# Design review: a nanobody against a Polynucleobacter STAS domain-containing protein

Target sequence: MPYTLPSTLTQQNALAVEADGLRDLAKLERVDCAALSDFDSSALAVLIAWQKKLRQVQRELILVSPPPKLCVLAQVYGVAELLGTPAA

Starting nanobody, numbered sequentially along the chain: EVQLVESGGGLVQTGGSLRLSCTASGSPLSRYAMGWYRQVPGTQYELVAGIPVDGKTYYEDSVKGRFTISRDNAKNTLYLQMNSLKPEDTGMYYCAGLDQEILEFSWGQGTQVTVSS

Predicted complex (target, then binder):
Amino acid sequence: MPYTLPSTLTQQNALAVEADGLRDLAKLERVDCAALSDFDSSALAVLIAWQKKLRQVQRELILVSPPPKLCVLAQVYGVAELLGTPAA
Amino acid sequence: EVQLVESGGGLVQTGGSLRLSCTASGSPLSRYAMGWYRQVPGTQYELVAGIPVDGKTYYEDSVKGRFTISRDNAKNTLYLQMNSLKPEDTGMYYCAGLDQEILEFSWGQGTQVTVSS
Repeated sequence: MPYTLPSTLTQQNALAVEADGLRDLAKLERVDCAALSDFDSSALAVLIAWQKKLRQVQRELILVSPPPKLCVLAQVYGVAELLGTPAA
Repeated sequence: EVQLVESGGGLVQTGGSLRLSCTASGSPLSRYAMGWYRQVPGTQYELVAGIPVDGKTYYEDSVKGRFTISRDNAKNTLYLQMNSLKPEDTGMYYCAGLDQEILEFSWGQGTQVTVSS
């Protein structure tokens, strides 16, 4: 089953979303981003933290339907390859 | 590990200019992909301009041609030159960096920019 991101992922809820995803790492091998529309760089921080934890157990974070703005943020911060975001 | 301190904010009239500075201590700024963000009234932070370690600078469409991001690694300082300021540019401006070796974000405390009509 995929992990579904909320529509809003900002500094206000980033820690809670991060902790929630870490409860079941298997779900993070398919992260559904389709609903995500309101976010800042805290969304990248969450995804980076998830990818770090997944790699500790030889798994990979997979993002499904990442919004173009998120892909731009990943490119600006040099983590597009780490997160597997497509070129915007 | 890195500490970021913004300065240069203030009150300015429409059409005016400000230059924001973000001084890093504890780590060399050259290790970071950096960005300037602003928080408009409400909860959302907007990436205004970004400068990767290597590659092209990024600008939000609403500030393109008016704002210029730059860094001076010798002074360990990131800059945002803001020209032709509009009331819509009012907000709290933050610098943030992502350490390219450990992949951790650091944020400054912000500097207020207020553009009066």

All structures and effects on binding described here came from computational prediction, not from laboratory measurement.

## Gly35Ala

Binder Gly35, in CDR1, only grazed target Tyr77. Mutating it to alanine left a predicted stronger binder, which replaced the starting design as the reference.

The new methyl group rested against Tyr77, probably filling empty space. Binder Trp107 gained a hydrogen bond to target Ser41, while the backbone of binder Leu103 lost one to target Lys52.

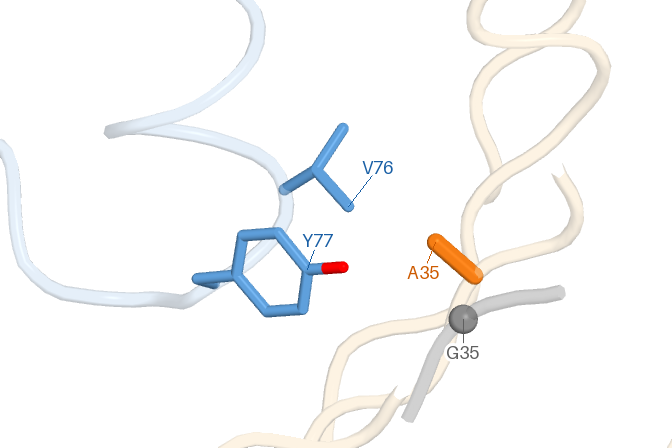
Gly35Ala near target Val76 and Tyr77, with the old side chain gray, the new one orange and target residues blue. Each close-up shows one of several predicted models, with close polar atoms joined by dashes; only those that persist from model to model count as bonds in the text.

## Ala35Glu

Binder Ala35 offered target Tyr77 only a small nonpolar surface. With glutamate there, the variant was a far stronger predicted hit and became the reference.

Glu35 kept the packing and hydrogen-bonded to target Ser41 and Tyr77, suggesting that their hydroxyls suited a carboxylate partner. Binder Tyr37 left target Leu73 and Tyr77 to hydrogen-bond with target Gln11, and binder Trp107 settled against target Gln11 and Ser42.

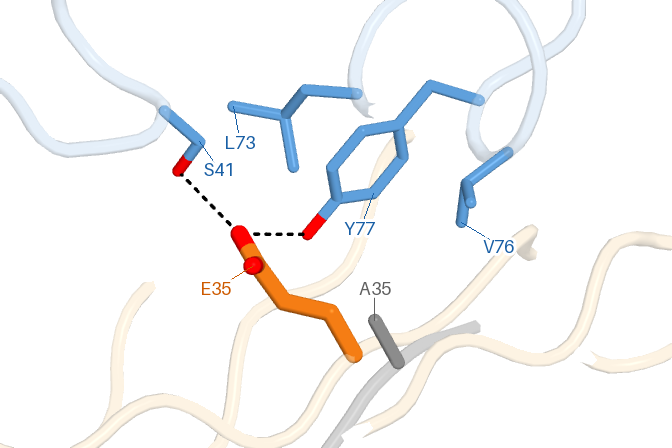
Ala35Glu with target Ser41, Leu73, Val76 and Tyr77.

## Gly97Lys

Binder Gly97, in CDR3, lay at the margin of target Tyr77. Given lysine here, predicted binding dropped sharply.

The variant could not be placed reliably on the target. The position may have lacked room for a long side chain, or needed glycine's backbone flexibility.

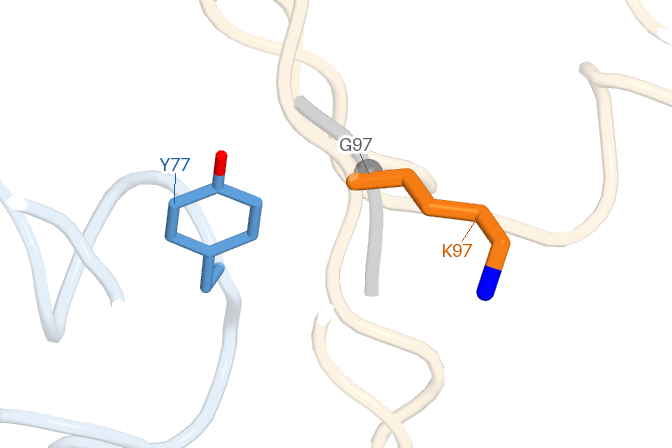
Gly97Lys laid onto the earlier design's pose, beside target Tyr77.

## Glu35Ile

Binder Glu35 hydrogen-bonded to target Ser41 and Tyr77. Exchanging it for isoleucine left a weaker binder in the prediction.

Ile35 made nonpolar contact with target Leu73, Val76 and Tyr77, and binder Tyr37 shifted from target Gln11 to Ser41. Hydrogen bonds from binder Ile102 to target Lys52 and binder Trp107 to target Ser41 disappeared. Extra hydrophobic contact apparently could not replace the carboxylate's interactions.

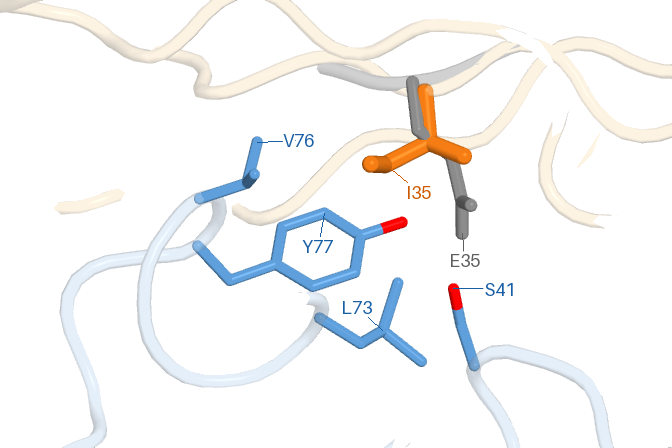
Glu35Ile with target Ser41, Leu73, Val76 and Tyr77.

## Tyr58Arg

Binder Tyr58, in CDR2, covered target Val72 and Val76. The arginine variant was predicted to be a comparable hit, and the reference kept tyrosine.

Arg58 still covered those valines, probably with its aliphatic stem, and hydrogen-bonded to target Gln75. Binder Glu35 lost its bond to target Ser41, so gain and loss may have cancelled.

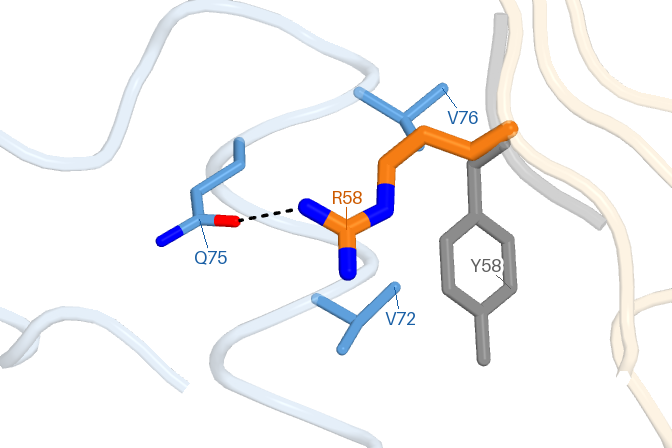
Tyr58Arg with target Val72, Gln75 and Val76.

## Phe105Met

Binder Phe105, in CDR3, nestled among target Ser41, Leu44, Ala45 and Tyr77. With methionine, modelled binding fell.

Met105 retained the other contacts but missed Leu44. A flexible chain probably filled this hollow less completely than a broad aromatic ring.

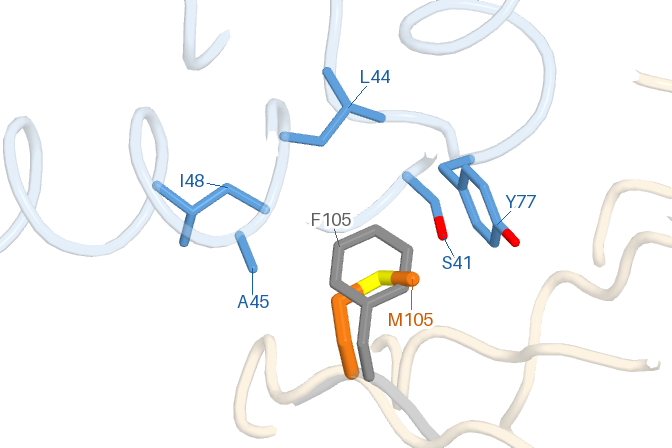
Phe105Met with target Ser41, Leu44, Ala45, Ile48 and Tyr77.

## Leu98Ile

Binder Leu98, in CDR3, bridged target Ile48 and Tyr77. Swapping it for its isomer left a much weaker predicted binder.

No dependable binding arrangement emerged. Isoleucine is similarly hydrophobic but branches nearer the backbone, so the position seemed to demand shape as well as nonpolar character.

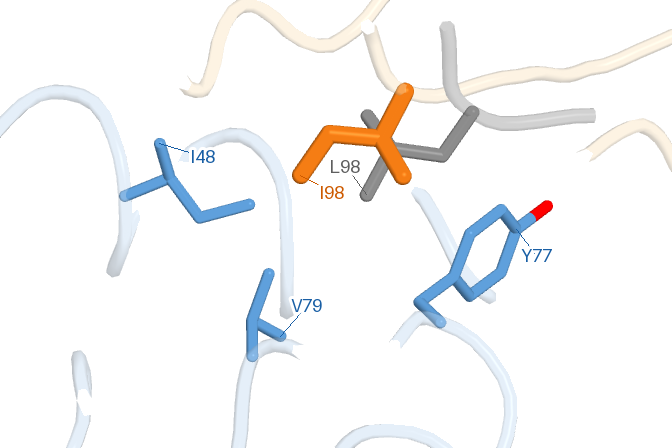
Leu98Ile with target Ile48, Tyr77 and Val79.

## Phe105Leu

The ring of binder Phe105 joined target Tyr77 to the helix carrying Ser41, Leu44 and Ala45. The leucine variant was a far weaker computed hit than the reference.

Like methionine, leucine missed Leu44. Binder Glu35 also gained contact with target Val76 but lost its bond to Ser41, while binder Tyr37 and Trp107 let go of target Gln11 and Ser42, respectively. This wider disturbance may explain why leucine cost more.

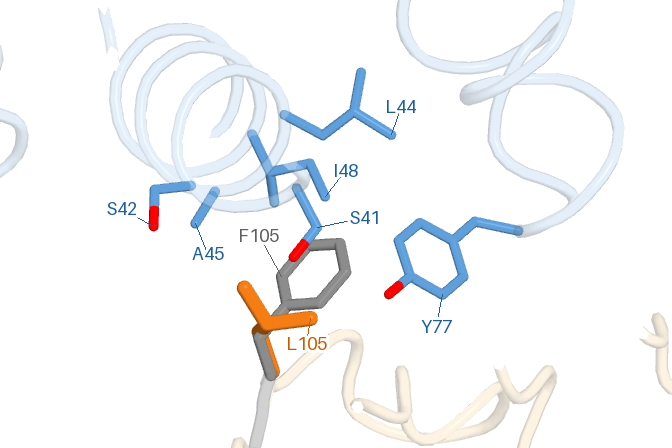
Phe105Leu with target Ser41, Ser42, Leu44, Ala45, Ile48 and Tyr77.

## Ala96Met

Binder Ala96, at the base of CDR3, hydrogen-bonded to target Tyr77 through its backbone. Given methionine, expected binding dropped steeply.

The model found no convincing complex. Methionine has the same backbone groups, so its bulk was the likelier problem, perhaps preventing a close approach.

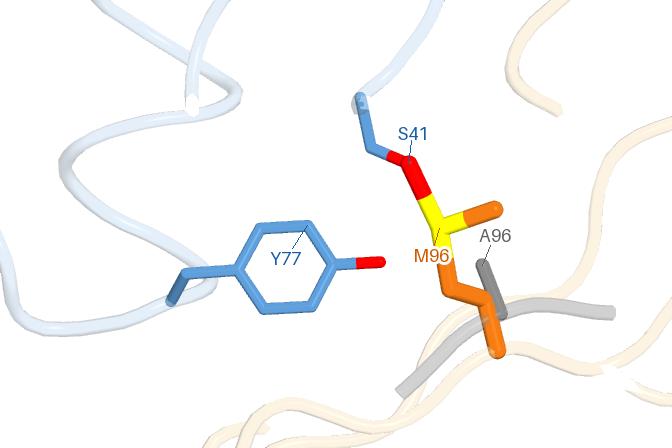
Ala96Met with target Ser41 and Tyr77.

## Glu35Tyr

Binder Glu35 lay against target Tyr77, bonding to it and to target Ser41. Tyrosine in its place left a far weaker predicted binder.

Its position on the target was uncertain. Although tyrosine can hydrogen-bond, it is normally uncharged, and its rigid ring was probably too large here.

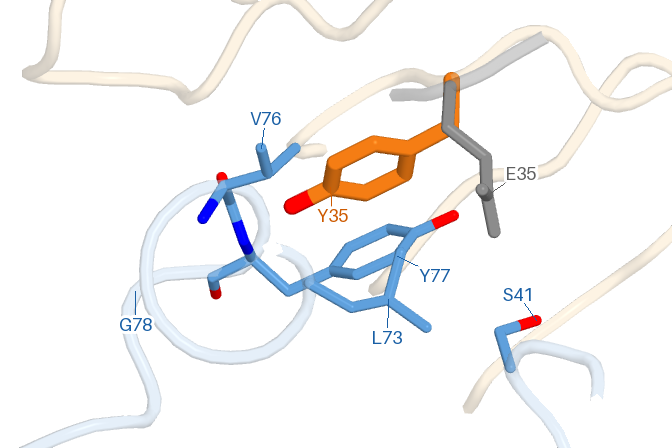
Glu35Tyr laid onto the earlier design's pose, with target Ser41, Leu73, Val76, Tyr77 and Gly78.

## Gly97Met

Binder Gly97 made only glancing contact with target Tyr77. The methionine variant was predicted to be a much weaker hit.

Met97 formed no consistent target contact, and binder Tyr45 lost its packing against target Asp40. Since neutral methionine fared badly too, size or backbone constraints seemed a better explanation for the lysine result than charge.

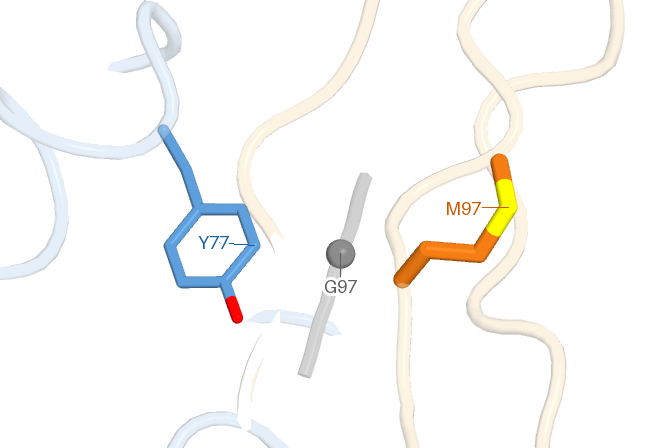
Gly97Met beside target Tyr77.

## Pro52Trp

Binder Pro52, in CDR2, just brushed target Val76. With tryptophan, computed binding fell a long way.

Trp52 reached target Gly78, and no other contacts changed, so the contacts did not explain the loss. Removing proline may have loosened the loop.

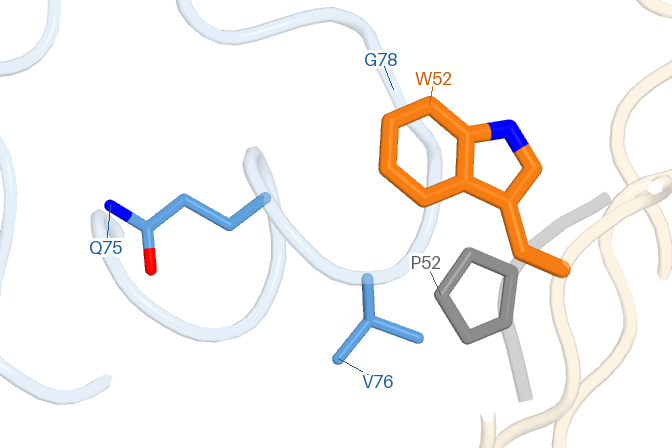
Pro52Trp with target Gln75, Val76 and Gly78.

## Leu103Ile

Binder Leu103, in CDR3, loosely bordered target Ile48, Lys52, Val79 and Leu82. Isoleucine left a much weaker binder in the model.

No trustworthy placement was found, a surprise given such light contacts. As at position 98, branching near the backbone may have disturbed CDR3.

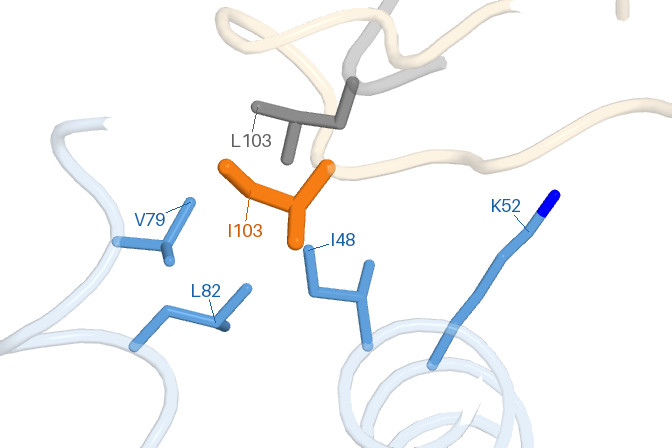
Leu103Ile with target Ile48, Lys52, Val79 and Leu82.

## Ala33Phe

Binder Ala33, in CDR1, sat against target Tyr77. The phenylalanine variant was a far weaker predicted hit.

The complex could not be modelled with confidence. A methyl group already reached Tyr77, so a ring probably crowded it.

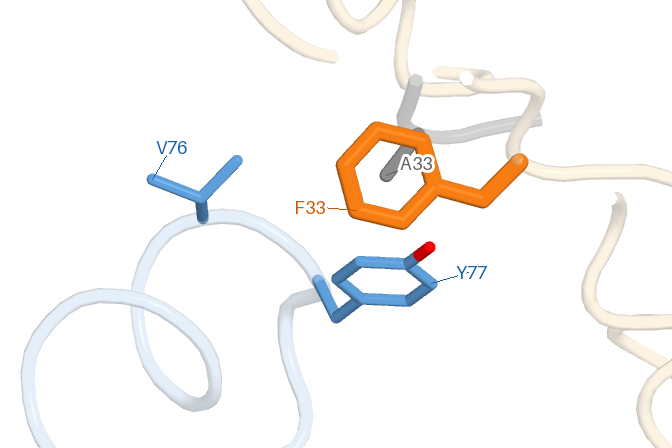
Ala33Phe with target Val76 and Tyr77.

## Met34Thr

Binder Met34, in CDR1, scarcely met target Val76 and Tyr77. Given threonine, predicted binding dropped.

Thr34 was equally peripheral. Binder Pro52 moved against target Val76, and binder Glu35 lost its bond to target Ser41. Residue 34 usually faces the nanobody core, so the effect was plausibly indirect.

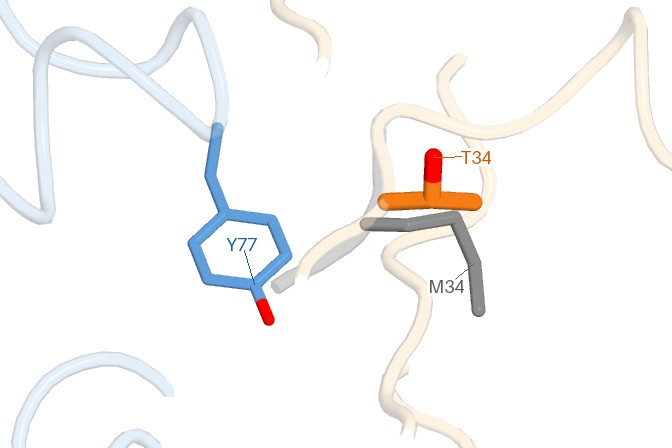
Met34Thr beside target Tyr77.

## Glu35Gln

Binder Glu35 accepted hydrogen bonds from target Ser41 and Tyr77. Its neutral counterpart, glutamine, left a far weaker predicted binder.

Gln35 touched target Val76 and Tyr77 but formed no hydrogen bonds to the target. Binder Tyr37 swung from target Gln11 back to Tyr77, and binder Leu47 met Val76. Binder Tyr45 and Trp107 lost contact with target Asp40 and Gln11, respectively. Because glutamine nearly matches glutamate in shape, the carboxylate itself appeared to matter.

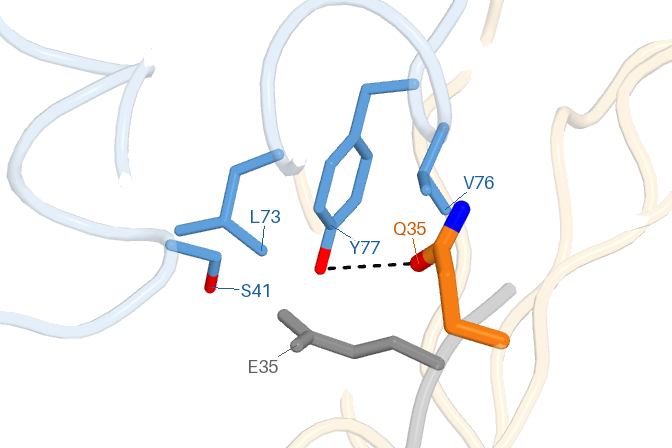
Glu35Gln with target Ser41, Leu73, Val76 and Tyr77.

## Leu98Asp

Binder Leu98 supplied a nonpolar surface to target Ile48 and Tyr77. The aspartate variant was a far weaker modelled hit than the reference.

No credible docking resulted. Burying a short, charged side chain beside Ile48 was probably costly. Taken with the isoleucine variant, this suggested a need for both leucine's hydrophobicity and its shape.

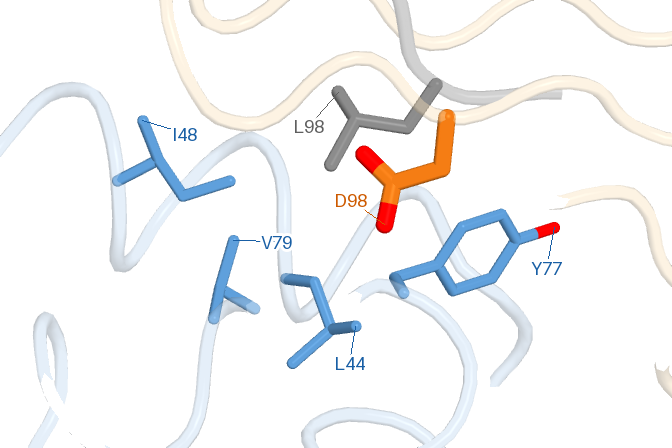
Leu98Asp laid onto the earlier design's pose, with target Leu44, Ile48, Tyr77 and Val79.

## The resulting design

The best design was the Ala35Glu variant, which differed from the start only by Gly35Glu. It was predicted to bind far better than the start, with a confidently modelled interface.

Final sequence: EVQLVESGGGLVQTGGSLRLSCTASGSPLSRYAMEWYRQVPGTQYELVAGIPVDGKTYYEDSVKGRFTISRDNAKNTLYLQMNSLKPEDTGMYYCAGLDQEILEFSWGQGTQVTVSS

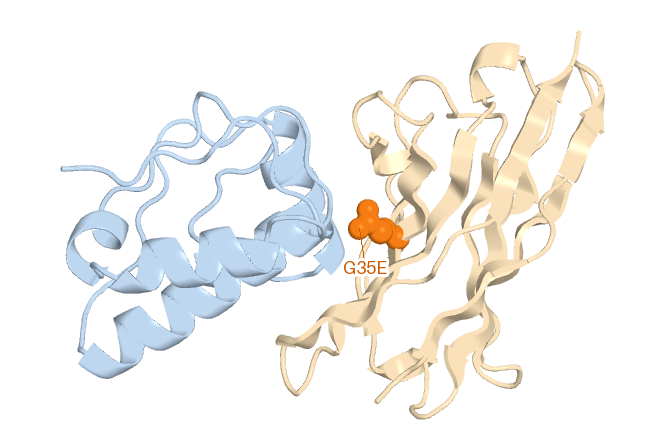
The whole final complex, with the target pale blue, the binder pale orange and the side chain that differs from the start shown as orange spheres.

## What the predictions favored

The interface centered on target Tyr77, surrounded by binder Ala33, Glu35, Ala96, Leu98, Gln100 and Phe105. The predictions favored a carboxylate at binder position 35, paired with the hydroxyls of target Ser41 and Tyr77. They also favored an aromatic ring at 105, reaching target Leu44, and leucine at 98, against target Ile48. Position 58 accepted either tyrosine or arginine over target Val72 and Val76.

Supporting contacts, never mutated directly, came from binder Tyr37 and Trp107 near target Gln11, binder Tyr45 along the target's Asp38–Asp40 loop, binder Leu47 on target Leu73, and the backbone of binder Ile102 at target Lys52.

The predictions disfavored bulk at binder positions 33, 96 and 97, isoleucine at 98 or 103, aspartate at 98, and neutral replacements for Glu35. The substitutions tried at binder Met34 and Pro52 were also costly, so light contact with this target was no sign that a position was free to change.